Engineer: The target is a nicotinamidase-related amidase from Thermosporothrix: MSETALLILDVQIGVVADVAQTETLFATINRLREKARAQNAPVIYVQDIDVEGPDFAIHPAVAPTADDIIIRKAGNDAFFETPLQETMERLGIKHLVITGCKTDRCIDSTCRIIGNLGYDATLVKEGHSTSDNDVLRADQIIAHHNHVLNGFGVRTHGTLVRSVEEIEFLDPWPGHHQR

The starting minibinder has 63 residues: DEEDEDDELIRELNRELYQELQEEYAKVYALYKKAKDEEDKEKYREQMAQIQDDMEALQEANR

Here is the predicted structure of the unmutated complex.
């Protein structure tokens, strides 16, 4: 299995109901799922348990297979009190290609913490989205996060932002710092 | 060998069953969205919860 995995955060019926740019979001995730499978990379979905009822389900536009991994979380950060880190260690994963929702919530939190935990992330520029809020439009939030999360982390590990066209599920993972 | 072939056949069956459950979920979800009677809505919620449990079991079996 690859040392790089695809992570799909909170693309649940209830979450994406008010999210912008869902057509691009779904198309990007589906391109990456096909590439991940072709490159023998694990695919990991995360569901937020705060989404109640039937809308908790992963959106059918990006439906998992029986071989995909599903993890449940109660907070924004995909690692806190979840089996995600344990799963990554068991499978030898060192790098996450990150997609999903919402840009300024679960995506933000997860991209900021991952370098502190000793892993790398690549945030897919076209692969995350959010809703308007009282301060900013969704397109502004998405663009801002693509700017500020590119290069975020500690000296040895962190997050880079790359377009879907640049994504490869590298094995072994050479690190973002191959300078 | 025959044991490895049997394991892969079971995994493939589980993938097919998983996909069928996803399709069934979509059908029940559509009925849930159309329902106006709270008793019907609760019936559909229970059906969908059971489908979710069955899908989780198939994923654990292929793990």
């Amino acid at each position: 299995m690859s040392e790089t995995a695809l992570l799909i955060l909170d693309v649940q019926i209830g979450v994406v109901a008010d999210v912008a740019q869902t057509e691009t979001l779904f198309a990007t995730i589906n391109r990456l799922r096909e590439k991940a499978r072709a490159q023998n990379a694990p695919v990991i979905y995360v569901q937020d348990i705060d989404v109640e009822g039937p809308d908790f389900a992963i959106h059918p536009a990006v439906a998992p297979t029986a071989d995909d991994i599903i993890i449940r979380k109660a907070g924004n950060d995909a690692f806190f009190e979840t089996p995600l880190q344990e799963t990554m260690e068991r499978l030898g994963i060192k790098h996450l290609v990150i997609t999903g929702c919402k840009t300024d919530r679960c995506i933000d939190s997860t991209c900021r913490i991952i370098g502190n935990l000793g892993y790398d992330a690549t945030l897919v520029k076209e692969g995350h989205s959010t809703s308007d809020n009282d301060v900013l439009r969704a397109d502004q939030i998405i663009a801002h996060h693509n700017h500020v999360l590119n290069g975020f982390g500690v000296r040895t590990h962190g997050t880079l932002v790359r377009s879907v066209e640049e994504i490869e599920f590298l094995d072994p993972w050479p690190g973002h710092h191959q300078r | 060998d025959e044991e490895d072939e049997d394991d892969e056949l079971i995994r493939e069956l589980n993938r097919e069953l998983y996909q069928e459950l996803q399709e069934e979920y979509a059908k029940v979800y559509a009925l849930y969205k159309k329902a106006k009677d709270e008793e019907d809505k609760e019936k559909y919620r229970e059906q969908m919860a059971q489908i979710q449990d069955d899908m989780e079991a198939l994923q654990e079996a292929n793990r």

Where does it sit?

Analyst: Its two helices cover target residues from around Pro54 to Arg72, plus Ile13. The site includes a helical segment at Pro54, a loop carrying Pro64 through Asp68, and a strand bearing Ile70 and Arg72. Every structure and effect here is computed, and none comes from a binding measurement.

Engineer: Binder Arg15 forms a salt bridge with target Asp67, Arg45 touches target Pro54, and Gln59 meets target Thr65, Ala66 and Ile70. What does R15Y+R45I+Q59L do?

Analyst: It is predicted to be severely damaging. No reliable binding arrangement emerges. Losing the salt bridge and Gln59's hydrogen bond to the target backbone may matter, but no single swap can be blamed.

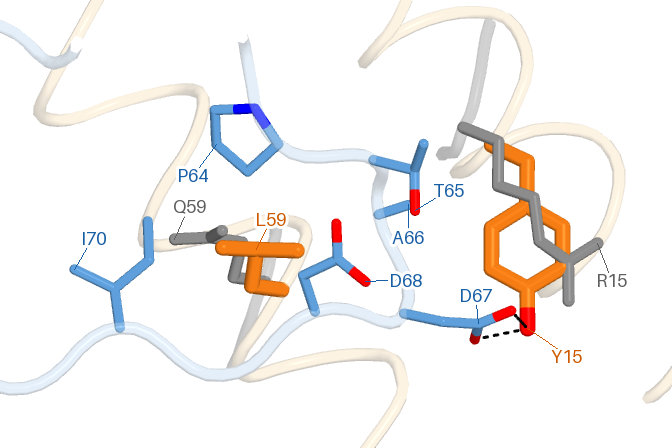
Q59L and R15Y near target Pro64 through Asp68 and Ile70, with old side chains gray, new ones orange and target residues blue. Each close-up shows one of several predicted models, with close polar atoms joined by dashes; the discussion ignores those that don't recur across predictions.

Engineer: And Y18R+Y32V+N62D? Binder Tyr18 lies along target Pro64 through Ala66, Tyr32 touches target Pro54, and Asn62 meets target Ala66 and Asp67.

Analyst: Predicted affinity decreases sharply, and the binder cannot be placed with confidence. Two aromatic contacts are removed, and an acid replaces a hydrogen-bond partner of target Asp67; any of these could contribute.

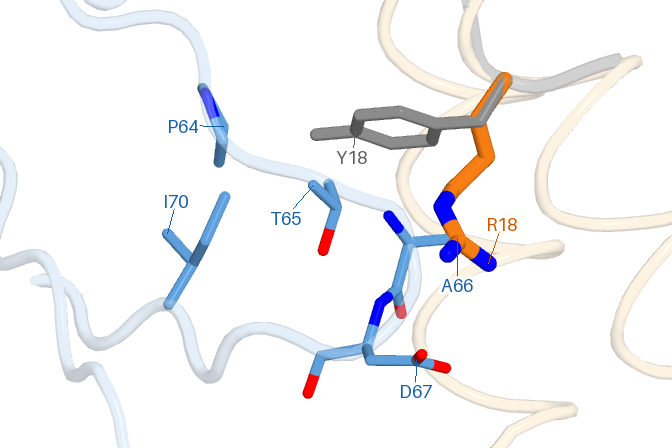
Y18R overlaid on the earlier pose, near target Pro64 through Asp67 and Ile70.

Engineer: What about Y32L alone, replacing that ring beside target Pro54?

Analyst: It is computed to be highly unfavorable, again leaving the placement uncertain. Leucine is hydrophobic too, so tyrosine's reach or flat face may be what suits the proline.

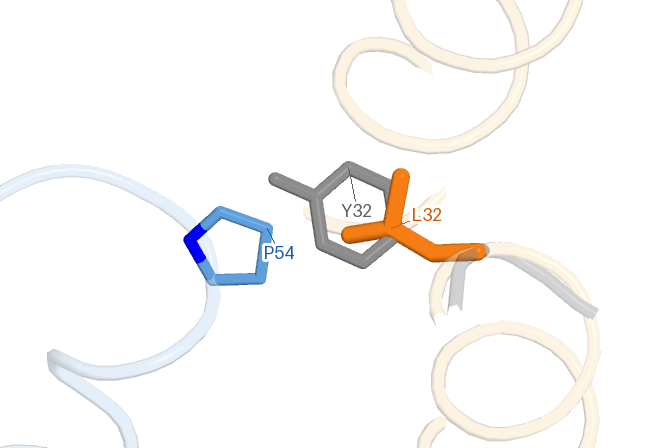
Y32L overlaid on the earlier pose, beside target Pro54.

Engineer: Binder Met48, in the second helix, also touches target Pro54. How does M48L fare?

Analyst: It is predicted to be advantageous and becomes the current lead. Leucine keeps the contact, and its less flexible side chain may cost less to hold in place.

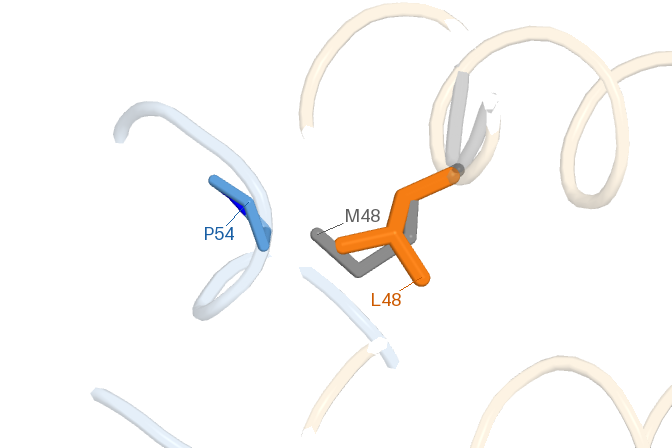
M48L beside target Pro54.

Engineer: In the first helix, Arg11 and Arg15 pair with target Asp67, while Asn14 grazes target Ala66. What of R11S+N14D+R15H?

Analyst: Predicted affinity decreases greatly. His15 touches both target residues and hydrogen-bonds to Asp67, but Ser11 and Asp14 make no lasting contact, and binder Asn62 loses its hold. Removing positive charge and adding an acid near this acidic loop is a plausible cause.

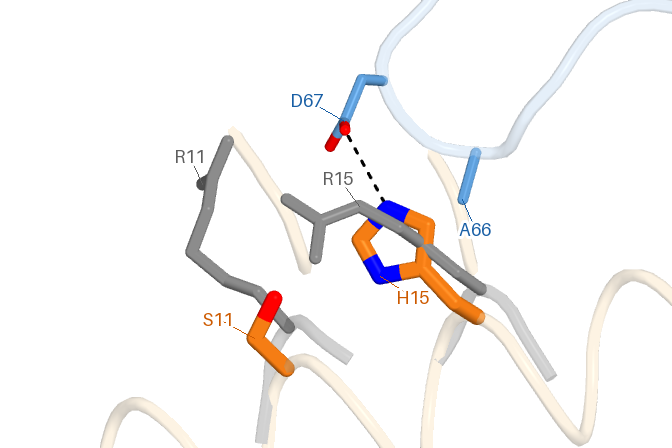
R15H and R11S with target Ala66 and Asp67.

Engineer: Binder Glu56 makes a salt bridge with target Arg72. What happens with E56Y?

Analyst: The swap is predicted to be very damaging. Tyrosine rests against target Ile70 and Arg72, apparently a poor exchange for a polar interaction.

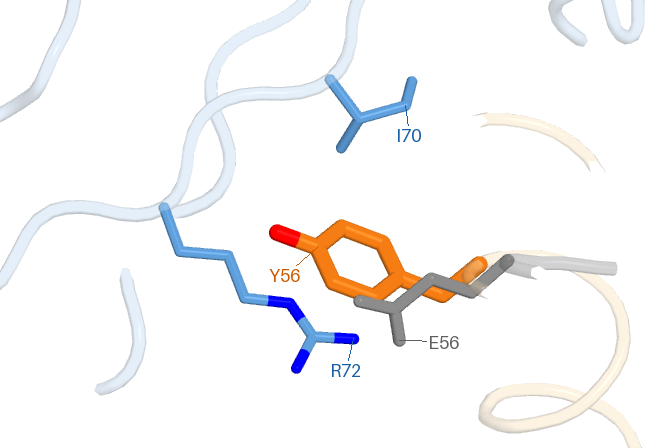
E56Y with target Ile70 and Arg72.

Engineer: And E56Q, at the same salt bridge?

Analyst: That is predicted to be tolerated, and the current lead stays. Glutamine hydrogen-bonds to target Arg72. The charge thus seems dispensable, suggesting that tyrosine suffers from its bulk or the missing polar bond.

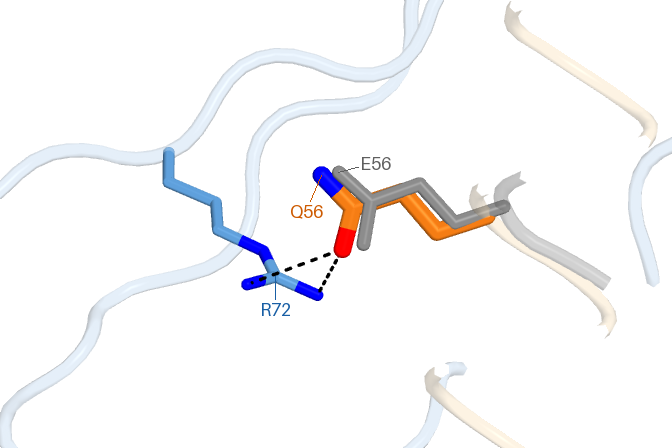
E56Q beside target Arg72.

Engineer: The binder's terminal Arg63 sits near another positive charge, target Arg90. What does R63N do?

Analyst: Predicted affinity increases, and the swap joins M48L in the current lead. Asn63 hydrogen-bonds to the backbone of target Ala66, Asp67 and Asp68. Both these bonds and relief of the repulsion could help.

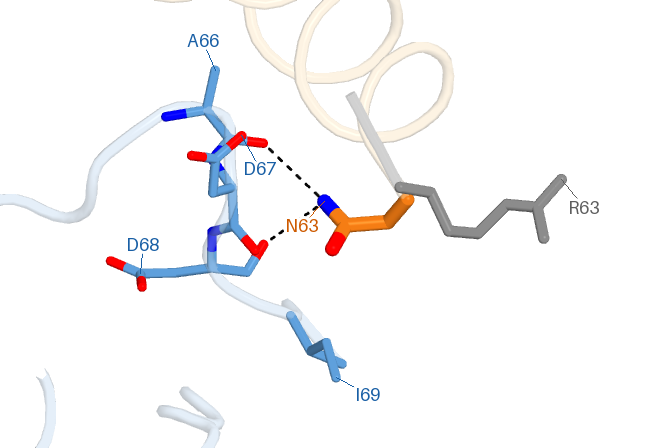
R63N with target Ala66 through Ile69.

Engineer: Binder Gln22 hydrogen-bonds to the backbone of target Pro64. How about Q22Y?

Analyst: It is computed to be neutral and is not adopted. Tyrosine bonds to the backbone of target Ile58 and touches that residue, Pro60, Ala63 and Pro64. The wider contact may only offset the lost bond.

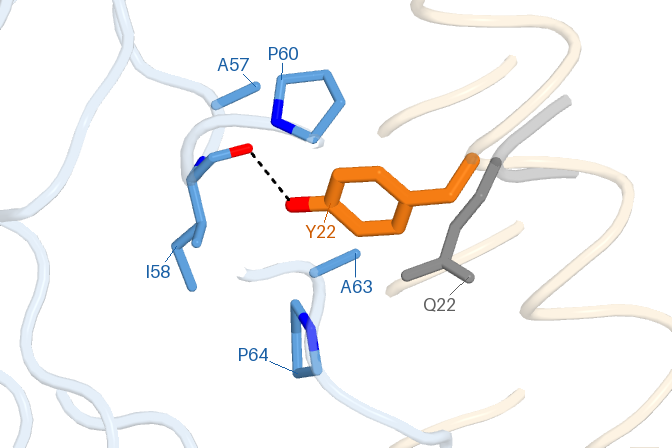
Q22Y among target Ala57, Ile58, Pro60, Ala63 and Pro64.

Engineer: What about N14D by itself, where binder Asn14 only brushes target Ala66?

Analyst: It is computed to be unfavorable. Asp14 has no stable partner, binder Gln59 loses its backbone bond to target Asp68, and binder Asn62 releases target Ala66 and Asp67. Repulsion from the acidic loop could explain this.

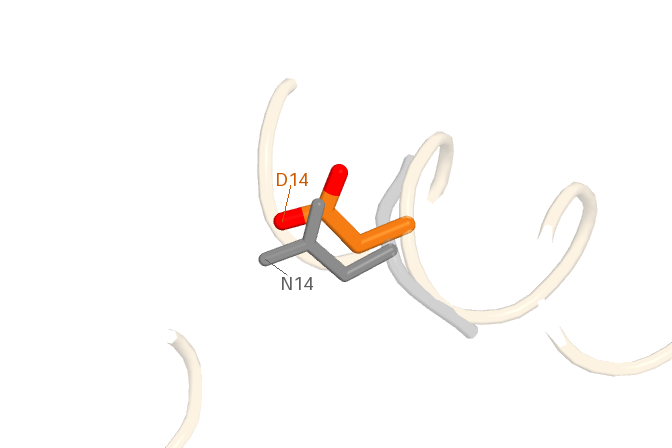
N14D, with no target residue close enough to draw.

Engineer: And Q22D, replacing the glutamine that bonds to target Pro64?

Analyst: Predicted affinity decreases. Aspartate just skims target Ala63, while binder Gln59 shifts its backbone bond from target Asp68 to Thr65. Unlike glutamine or tyrosine, this short acid cannot donate a hydrogen bond to a backbone carbonyl, which may be the difference.

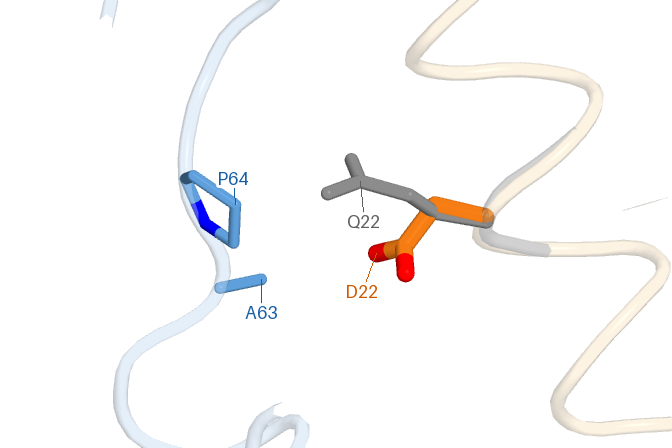
Q22D near target Ala63 and Pro64.

Engineer: Consider Q22Y+A49L+Q59H. Binder Gln22 bonds to target Pro64, Ala49 has no regular partner, and Gln59 touches target Ile70 and bonds to the Asp68 backbone.

Analyst: This variant is computed to be favorable, and all three swaps enter the current lead. Tyr22 again spreads from target Ile58 to Pro64, Leu49 reaches target Gly53, and His59 keeps glutamine's contacts while adding target Ala66. Binder Tyr25, Ala26 and Gln52 gain contacts with target Pro54, Pro60 and Gly53, respectively, though binder Asn63 loses its bond to target Asp68. Since Q22Y alone is neutral, the gain probably needs one or both of the other swaps.

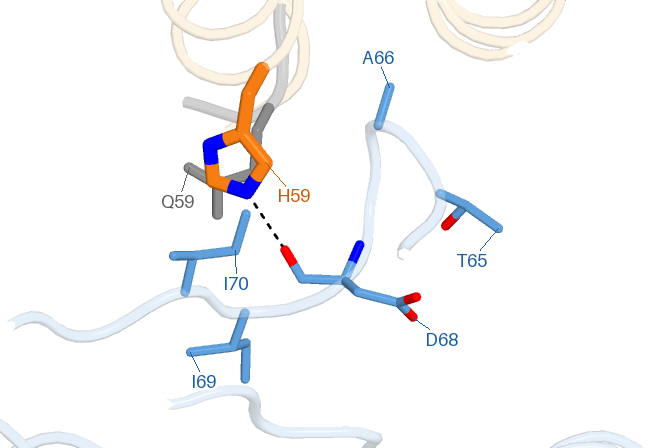
Q59H with target Thr65, Ala66, Asp68, Ile69 and Ile70.

Engineer: Binder His59 now spans target Ala66, Asp68 and Ile70. What follows from H59V?

Analyst: It is predicted to be strongly damaging. Valine retains only target Ile70, and the binder shifts: its Arg15 leaves target Asp67, its Tyr18 leaves target Pro64, and its Glu8 and Arg11 approach target Arg90. Histidine's reach and backbone bond likely help anchor the pose.

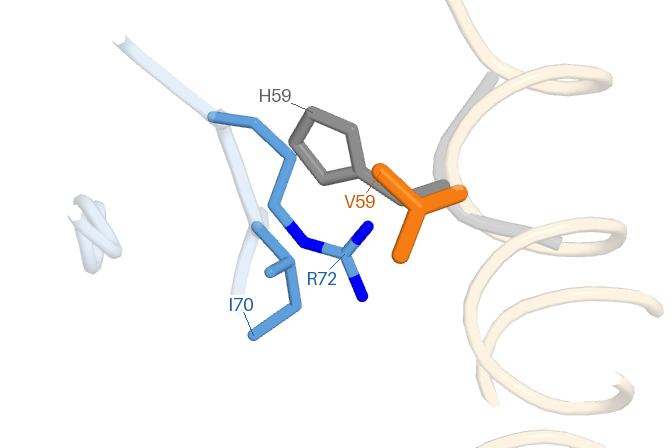
H59V near target Ile70 and Arg72, with the old binder overlaid on the new pose.

Engineer: What about R45K+M55L+E56D? Binder Arg45 touches target Pro54, Met55 makes no consistent contact, and Glu56 pairs with target Arg72.

Analyst: Predicted affinity is essentially unchanged, so the current lead stands. Lys45 and Asp56 preserve those interactions, as their similar chemistry would suggest, and Leu55 stays unengaged.

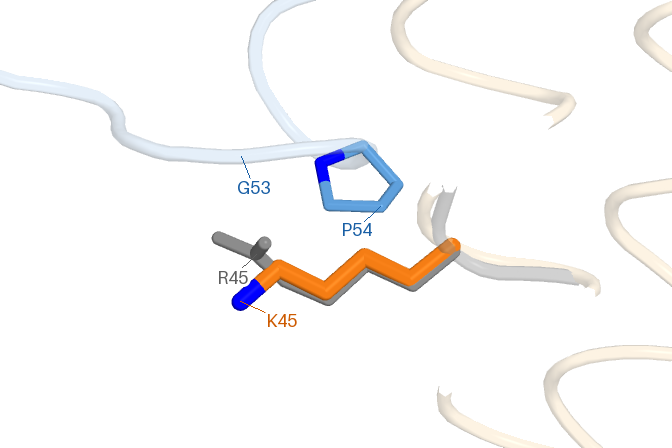
R45K beside target Gly53 and Pro54.

Engineer: Binder Glu60 has no persistent target contact. How does E60A come out?

Analyst: It is predicted to be tolerated but is not kept. Alanine finds no partner either, so this side chain probably contributes little.

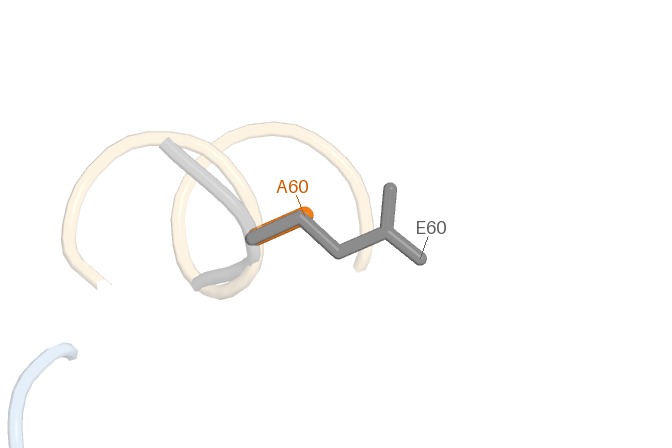
E60A, with no target residue near enough to show.

Engineer: And R45K+E56D+A57V? The first two positions face target Pro54 and Arg72, while binder Ala57 lacks a steady partner.

Analyst: The variant is computed to be neutral and is not carried forward. The proline contact and salt bridge persist, and Val57 stays off the interface, which likely explains the tie.

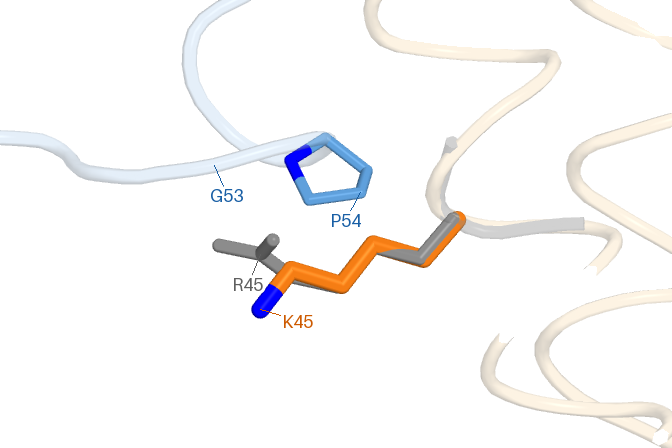
R45K with target Gly53 and Pro54.

Engineer: Which design is best overall?

Analyst: The one carrying Q22Y+M48L+A49L+Q59H+R63N, with a confidently modelled interface and a large increase in predicted affinity over the start: DEEDEDDELIRELNRELYQELYEEYAKVYALYKKAKDEEDKEKYREQLLQIQDDMEALHEANN

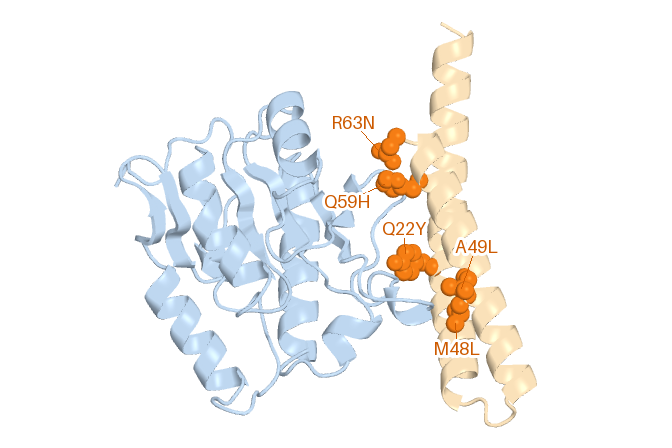
The final complex, with the target pale blue, the binder pale orange and side chains changed from the start as orange spheres.

Engineer: What does this target want from a binder?

Analyst: The predictions favor surrounding target Pro54 with binder Tyr25, Tyr29, Tyr32 and Leu48, plus arginine or lysine at 45, although Tyr25 and Tyr29 are never varied. Along the target loop, they favor binder Tyr18 and Arg15, both changed only in combinations, and hydrogen-bond donors at binder positions 22, 59, 62 and 63. Binder Tyr22, Leu49 and His59 are favored as a set. Opposite target Arg72, binder position 56 accepts glutamate, aspartate or glutamine.

On the binder, the predictions argue against acids at 14 and 22, leucine at 32, tyrosine at 56, valine at 59 and arginine at 63, and probably against stripping the positive charges that face target Asp67.